# Nanobody recognition of an LprI family lysozyme inhibitor

The target is a lysozyme inhibitor LprI family protein from Pleomorphomonadaceae, or possibly one domain of it.

Target sequence: MTVCRRVVFSVLALTMATLSPAAGRAADPSFDCDRPKGEIETLICGDDELAALDVELAKAFAGALARSAANNVQDLRSSQDDWVKARNACRQADDKRGCAIDAYRKRLGEI

Starting nanobody, numbered sequentially along the chain: QVQLVESGGGLVQAGGSLRLSCAASGRTDIIAYMGWFRQAPGKEREFVAAISISSGSTYYADSVKGRFTISRDNAKNTVYLQMNSLKPEDTAVYYCAALLAPGFNPRHPKVYFYWGQGTQVTVSS

Folding the sequences together gives this model.
Amino acid sequence: MTVCRRVVFSVLALTMATLSPAAGRAADPSFDCDRPKGEIETLICGDDELAALDVELAKAFAGALARSAANNVQDLRSSQDDWVKARNACRQADDKRGCAIDAYRKRLGEI
Amino acid sequence: QVQLVESGGGLVQAGGSLRLSCAASGRTDIIAYMGWFRQAPGKEREFVAAISISSGSTYYADSVKGRFTISRDNAKNTVYLQMNSLKPEDTAVYYCAALLAPGFNPRHPKVYFYWGQGTQVTVSS
Repeated sequence: MTVCRRVVFSVLALTMATLSPAAGRAADPSFDCDRPKGEIETLICGDDELAALDVELAKAFAGALARSAANNVQDLRSSQDDWVKARNACRQADDKRGCAIDAYRKRLGEI
Repeated sequence: QVQLVESGGGLVQAGGSLRLSCAASGRTDIIAYMGWFRQAPGKEREFVAAISISSGSTYYADSVKGRFTISRDNAKNTVYLQMNSLKPEDTAVYYCAALLAPGFNPRHPKVYFYWGQGTQVTVSS
């Protein structure tokens, strides 16, 4: 009874291995990937984890704006612009991807 | 915080025109873009048009370019979608949405965090 069931699993595993994750691939950050602004934006556009962190930060920043007093909105926008510049400086790092991930996670903790 | 109310939907014959309005209230000071999206039955929500509140720069889906015009009245916190030369494939629920940061892609529904309830547009042949 138990001997015949192991032969069937090898065929199903081969068909699942050929279905690569191409169908769920599209990295989809908050900015326009048809016109990325430099190397780090290009990296984010090709990386699902970085794109997801970018969207998470976009949502967190929208929440920070909504909680802010009207006279703090420009300061929040300026600090976010400064952060984007700091993230993009990851082009100078040996591990550009790790640098960008760390920048996103640190910023998510700050706002 | 930000509330959006659409109006102006209805039934119109092919070739006709409609004008949609979206009035924003609450924290309108934090809005960077106002956009229109639409969803037909059985389809995903798709981008139609957007306008930058500060600059007036406009963006259109290819399927509506030349037929639809987005405009703004900042004094009334209102954006308009003038829809001309309407086709049966324009039939959908039209949603107004607000995007809060200028660096975000105005074509991307994921970065719009405030949405209206929608207004039905039906184009009969």

All structures and effects on binding described here come from computation, not experiment.

## The CDR1 and CDR3 loops

The first mutant has lysine in place of Arg27 and aspartate in place of Phe104. The binder's Arg27 hydrogen-bonds to the backbone of target Ala66 and Ser68, while its Phe104 rests on target Ser30 and Ala58. This variant is predicted to bind worse than the starting design, which remains the running best. Lys27 keeps only the Ser68 bond, although it lies against Ala66; Asp104 hydrogen-bonds to Ser30 but leaves Ala58. Either mutation could be responsible.

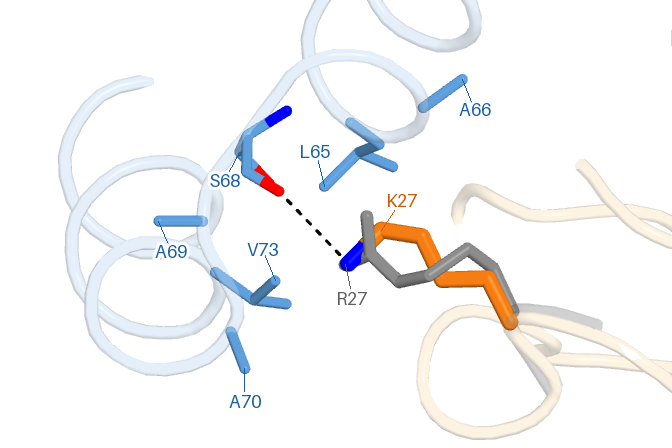
Lysine in place of Arg27 near target Ala66 and Ser68, with the old side chain gray, the new one orange and target residues blue. The close-ups each come from a single predicted structure, whose polar contacts are dashed; a bond that most other predictions lack is treated as absent in the text.

The next mutant carries glycine in place of Pro102, which grazes target Arg77, and isoleucine in place of Val111, which lies on target Ser30. It is predicted to bind about as strongly as the running best and is not kept. Both new residues make much the same contacts as the old, and small shifts elsewhere apparently matter little.

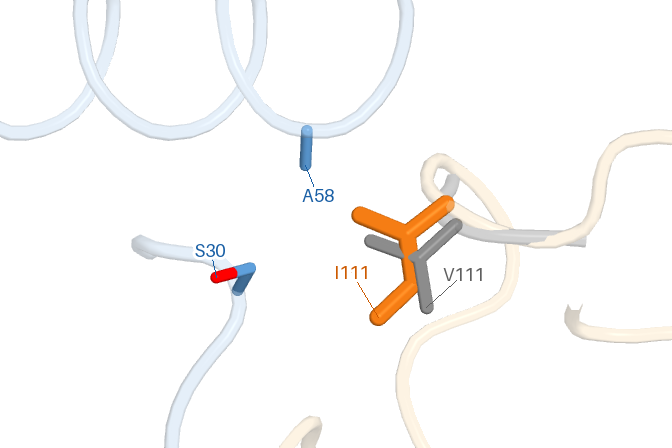
Isoleucine in place of Val111, with target Ser30 and Ala58.

Glycine in place of Ala101 is paired with isoleucine in place of Gly103. The binder's Ala101 contacts target Phe61, whereas Gly103 only brushes target Ser30 and Phe31. The predicted effect is strongly unfavorable, and the pair is dropped. Gly101 no longer reaches Phe61, and Ile103 finds almost nothing to touch. The missing methyl group may matter, but moving a glycine could also disturb the loop.

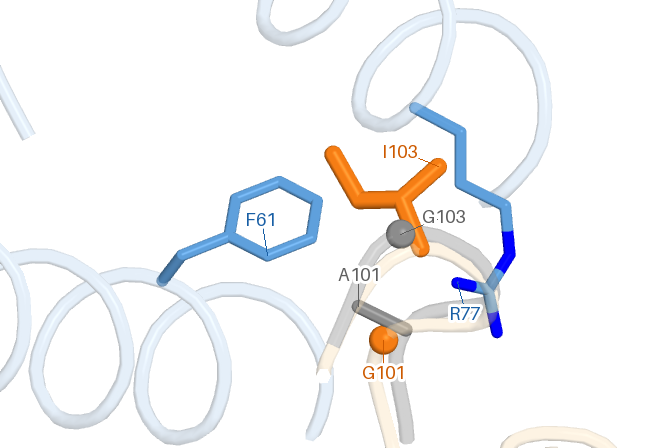
Glycine in place of Ala101 and isoleucine in place of Gly103, with target Phe61 and Arg77.

Another mutant has isoleucine in place of Pro102, at the fringe of target Arg77. It is expected to bind about equally well, and proline stays. Ile102 makes no lasting contact, so this position seems to contribute little here.

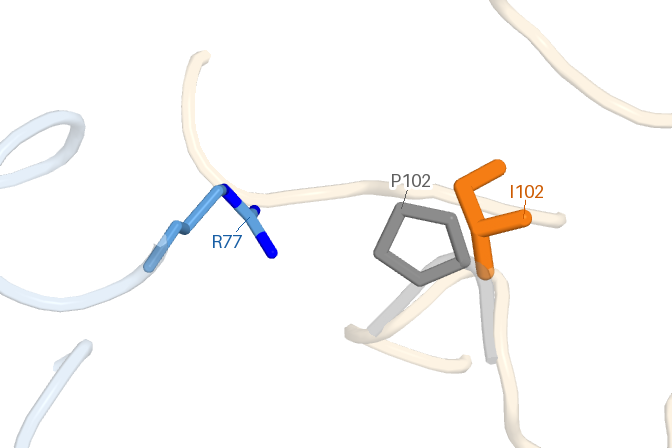
Isoleucine in place of Pro102, with target Arg77.

Valine in place of Asp29 alters a CDR1 residue that only skims target Ala70 and Val73. The variant is predicted to bind far less strongly than the running best and is discarded. It cannot be placed on the target with confidence. The aspartate's sparse contacts do not explain this; it may help to shape the loop.

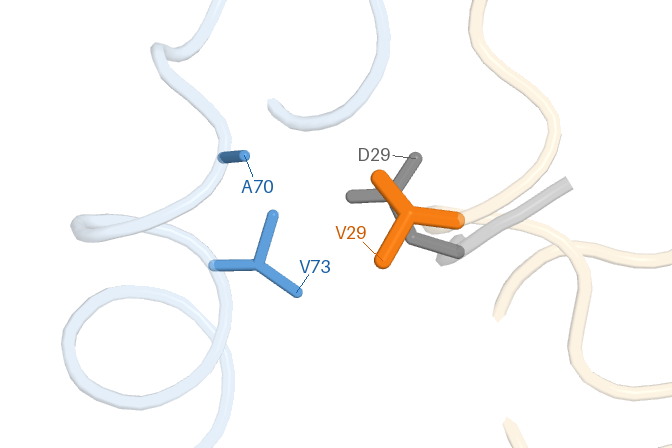
Valine in place of Asp29, with target Ala70 and Val73.

Proline in place of Leu100 removes a side chain that sits against target Ala62 and Leu65, while its backbone hydrogen-bonds to target Arg77. The predicted effect is neutral, and leucine is retained. Pro100 loses Leu65 but keeps Ala62 and the backbone bond, suggesting that leucine's full reach is dispensable.

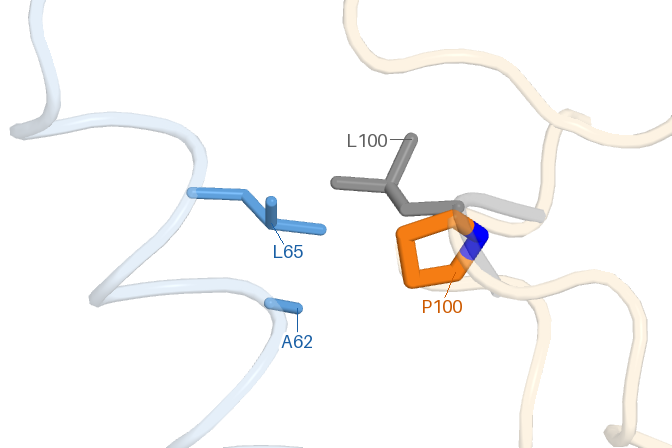
Proline in place of Leu100, with target Ala62 and Leu65.

## Around target Phe61, and the CDR2 loop

Valine in place of Ala101 enlarges the side chain that meets target Phe61. This mutant is predicted to bind better, and it becomes the running best. Val101 still contacts Phe61, and its extra methyl groups plausibly cover the ring more fully. The gain comes even though binder Lys110 loses its salt bridge to target Asp28.

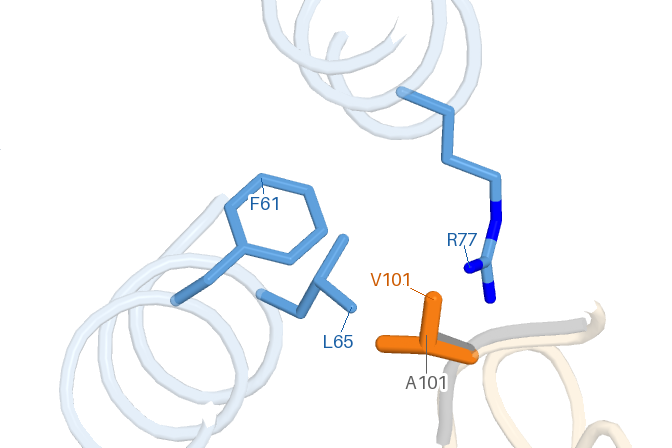
Valine in place of Ala101, with target Phe61, Leu65 and Arg77.

Threonine in place of Ser52 changes a CDR2 residue with no persistent target contact. The modelled variant binds about as strongly as the running best and is set aside. Thr52 also stays clear of the target, so its added methyl group presumably has nothing to act on.

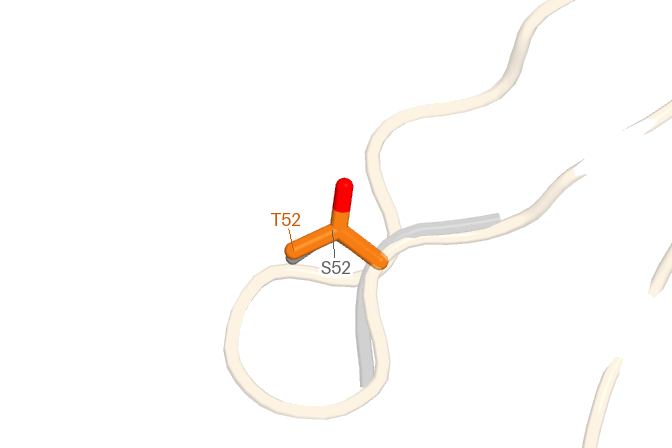
Threonine in place of Ser52, with no target residue close enough to be drawn.

Tyrosine in place of Val101 puts an aromatic ring where the binder touches only target Phe61. The prediction is favorable, and this mutant takes over as the running best. Tyr101 lies against target Phe61, Arg77, Gln80 and Asp81, and hydrogen-bonds to both the side chain and the backbone of Asp81. Binder Pro102 also settles onto Arg77. Tyrosine seems suited to this mixed site because its ring covers nonpolar surface while its hydroxyl can engage a polar partner.

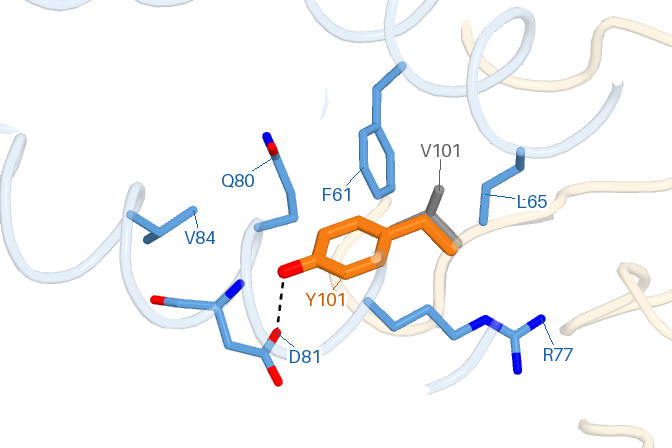
Tyrosine in place of Val101, with target Phe61, Arg77, Gln80 and Asp81.

## CDR3 and the target surface from Asp28 to Asp81

Tyrosine in place of Phe104 adds a hydroxyl to the ring lying on target Ser30 and Ala58. The mutant is predicted to bind about equally well, and phenylalanine stays. Tyr104 has the same partners and forms no new hydrogen bond to the target, so the ring appears to be what counts.

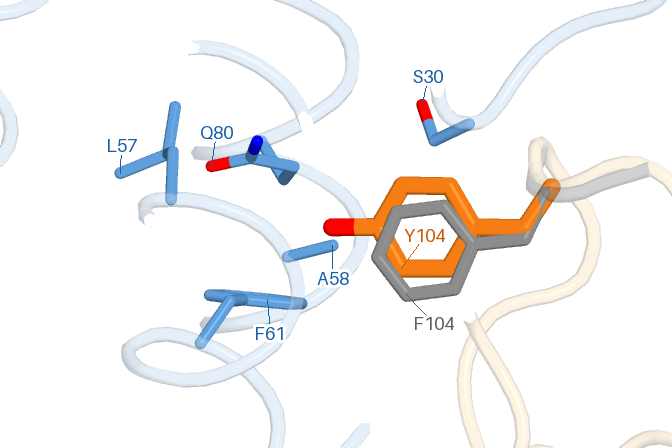
Tyrosine in place of Phe104, with target Ser30, Ala58 and Phe61.

Glycine in place of Phe104 takes that same ring away from target Ser30 and Ala58. Predicted binding is far weaker than for the running best, and the mutation is rejected. Gly104 scarcely reaches Ser30. Binder Leu100 also loses its hydrogen bond to target Arg77, and Tyr101 loses both its Arg77 contact and its bond to the Asp81 backbone. The ring therefore seems to brace the loop as well as cover the target.

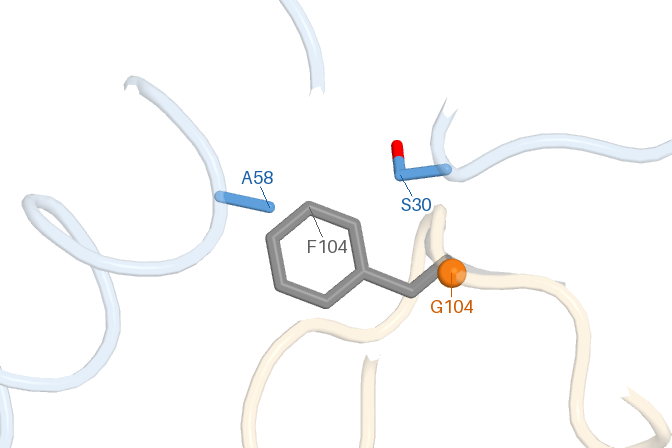
Glycine in place of Phe104, with target Ser30 and Ala58.

Glutamine in place of Leu100 brings a polar group to the position beside target Ala62 and Leu65. The computed effect is neutral, so the running best is unchanged. Like proline, Gln100 gives up Leu65 but preserves the Ala62 contact and the backbone bond to target Arg77, which may matter more than the side chain's identity.

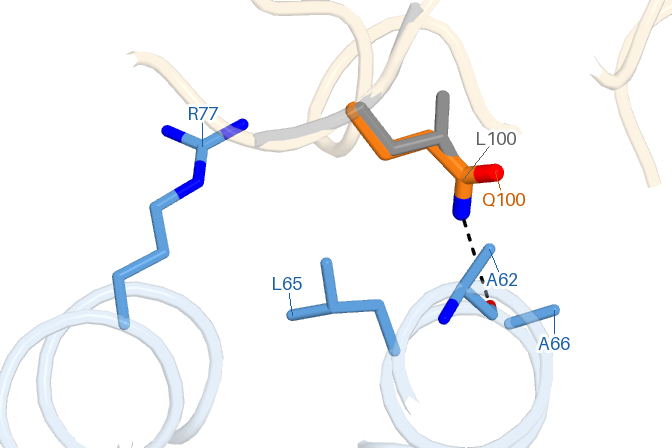
Glutamine in place of Leu100, with target Ala62, Leu65 and Arg77.

Proline in place of Leu100 is now combined with phenylalanine in place of Tyr101. The leucine contacts target Ala62, Leu65 and Arg77; the tyrosine spans target Phe61, Arg77, Gln80 and Asp81. This mutant is expected to bind far worse and is not carried forward. No reliable bound arrangement emerges. Phenylalanine lacks the hydroxyl for bonding to Asp81, which is a plausible cause. However, proline was tolerated only beside Ala101 and might hinder a larger neighbor, so neither mutation can be singled out.

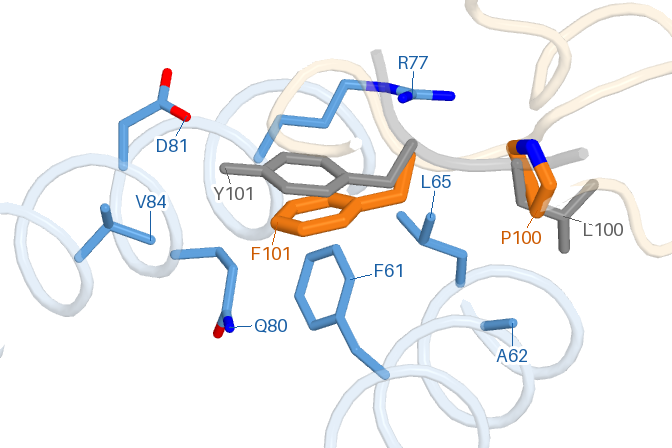
Proline in place of Leu100 and phenylalanine in place of Tyr101, with target Phe61, Leu65, Arg77 and Asp81.

Alanine in place of Lys110 comes together with methionine in place of Val111. The lysine by now only grazes target Asp28, and the valine rests on target Ser30. The variant is predicted to bind more strongly than the running best and replaces it. Met111 reaches target Ala58 as well as Ser30, while Ala110 just brushes target Lys59. Binder Phe113 gains target Gly63 and Ala66, and Arg27 trades its Ala66 bond for contact with Ala70; binder Ile30 and Leu100 lose some packing. Methionine's reach may help, as may removing a positive charge near Lys59, but the two effects cannot be separated.

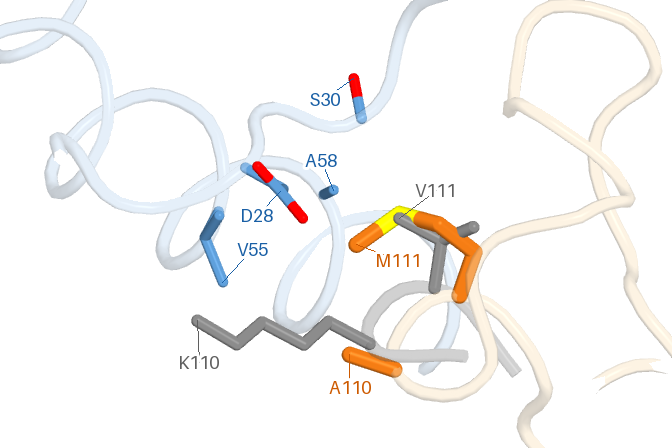
Alanine in place of Lys110 and methionine in place of Val111, with target Asp28, Ser30, Val55 and Ala58.

Tyrosine in place of Phe104 returns in this new background, where the ring still covers target Ser30 and Ala58. The prediction is neutral, and the mutation is left out. Tyr104 again keeps both contacts, and its hydroxyl seems to add nothing.

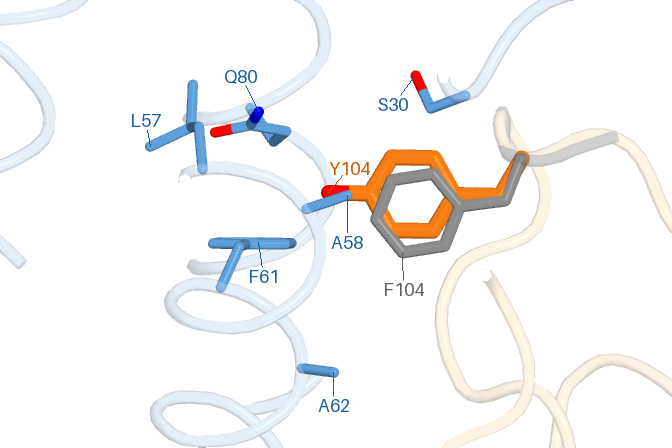
Tyrosine in place of Phe104, with target Ser30, Ala58, Phe61 and Ala62.

Serine in place of Tyr101 keeps a hydroxyl but removes the ring that stretches from target Phe61 to Asp81. The mutant is predicted to bind far worse, and tyrosine stays. Ser101 hardly meets Phe61 or Arg77 and has no bond to Asp81, while binder Pro102 slips off Arg77. A hydroxyl evidently needs the ring to carry it across the site.

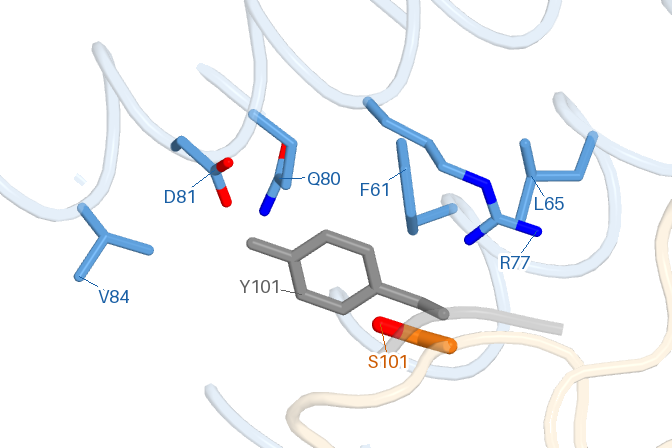
Serine in place of Tyr101, with target Phe61, Arg77, Gln80 and Asp81.

Asparagine in place of Gly103 adds a side chain where the binder only skims target Ser30. The variant is expected to bind about as strongly as the running best and is not adopted. Asn103 does hydrogen-bond to target Asp81, but the bond may merely repay the cost of displacing water.

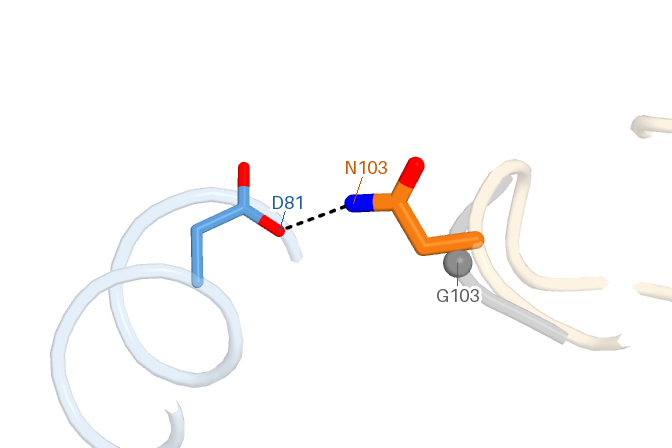
Asparagine in place of Gly103, with target Asp81.

## Target residues Ala62 to Ala70

Asparagine in place of Arg27 is joined by leucine in place of Phe113. The arginine bonds to the backbone of target Ser68 and touches Ala70, and the phenylalanine covers target Ala62, Gly63 and Ala66. The computed effect is strongly unfavorable, and both mutations are dropped. Asn27 makes no stable contact, and Leu113 retains only Ala62. Both smaller side chains seem to fall short, though their shares of the loss are unknown.

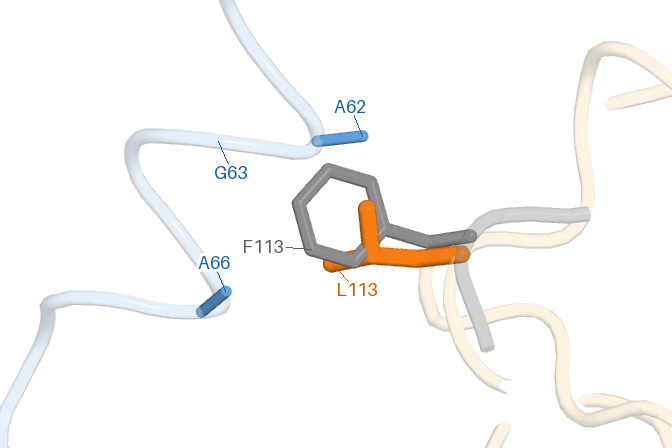
Leucine in place of Phe113, with target Ala62, Gly63 and Ala66.

## What this target wants from a binder

The best design overall has tyrosine in place of Ala101, alanine in place of Lys110 and methionine in place of Val111. Its interface is modelled with confidence, and it is predicted to bind far better than the starting nanobody.

Final sequence: QVQLVESGGGLVQAGGSLRLSCAASGRTDIIAYMGWFRQAPGKEREFVAAISISSGSTYYADSVKGRFTISRDNAKNTVYLQMNSLKPEDTAVYYCAALLYPGFNPRHPAMYFYWGQGTQVTVSS

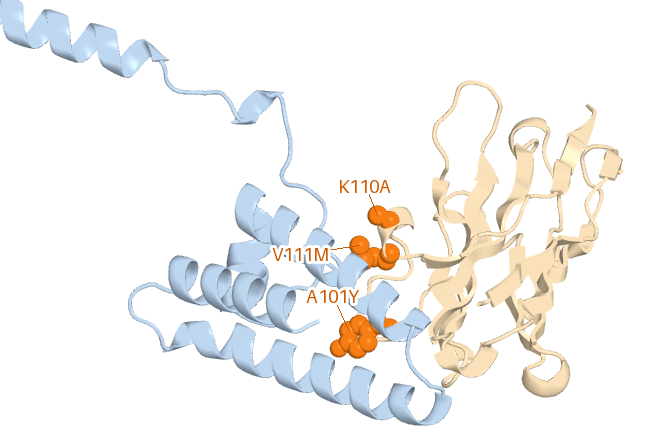
The whole final complex, with the target pale blue, the binder pale orange and the side chains that differ from the start as orange spheres.

The predictions favor an interface carried mainly by CDR3. Binder position 101 does best with tyrosine, whose ring and hydroxyl together span target Phe61 to Asp81. Position 104 needs an aromatic ring over target Ser30 and Ala58, and phenylalanine and tyrosine serve equally. Ala110 and Met111 are favored as a pair. Arg27, reaching the target's Ser68 backbone, and Phe113, lying flat on the small residues of a target helix, are worth keeping, although each was changed only alongside another mutation.

The model also retains backbone hydrogen bonds from binder Ile30 and Leu100 to target Arg77 and from binder Asn105 to target Ser30, along with binder His108 against target Asp28. Binder positions 52, 100, 102 and 103 accept the single mutations tried, without predicted gain.

The predictions argue against serine at binder position 101, glycine at 104, valine at 29, and the combination of Pro100 with Phe101. They favor side chains that fill the target's surface and complement its polar groups over an extra hydrogen bond alone.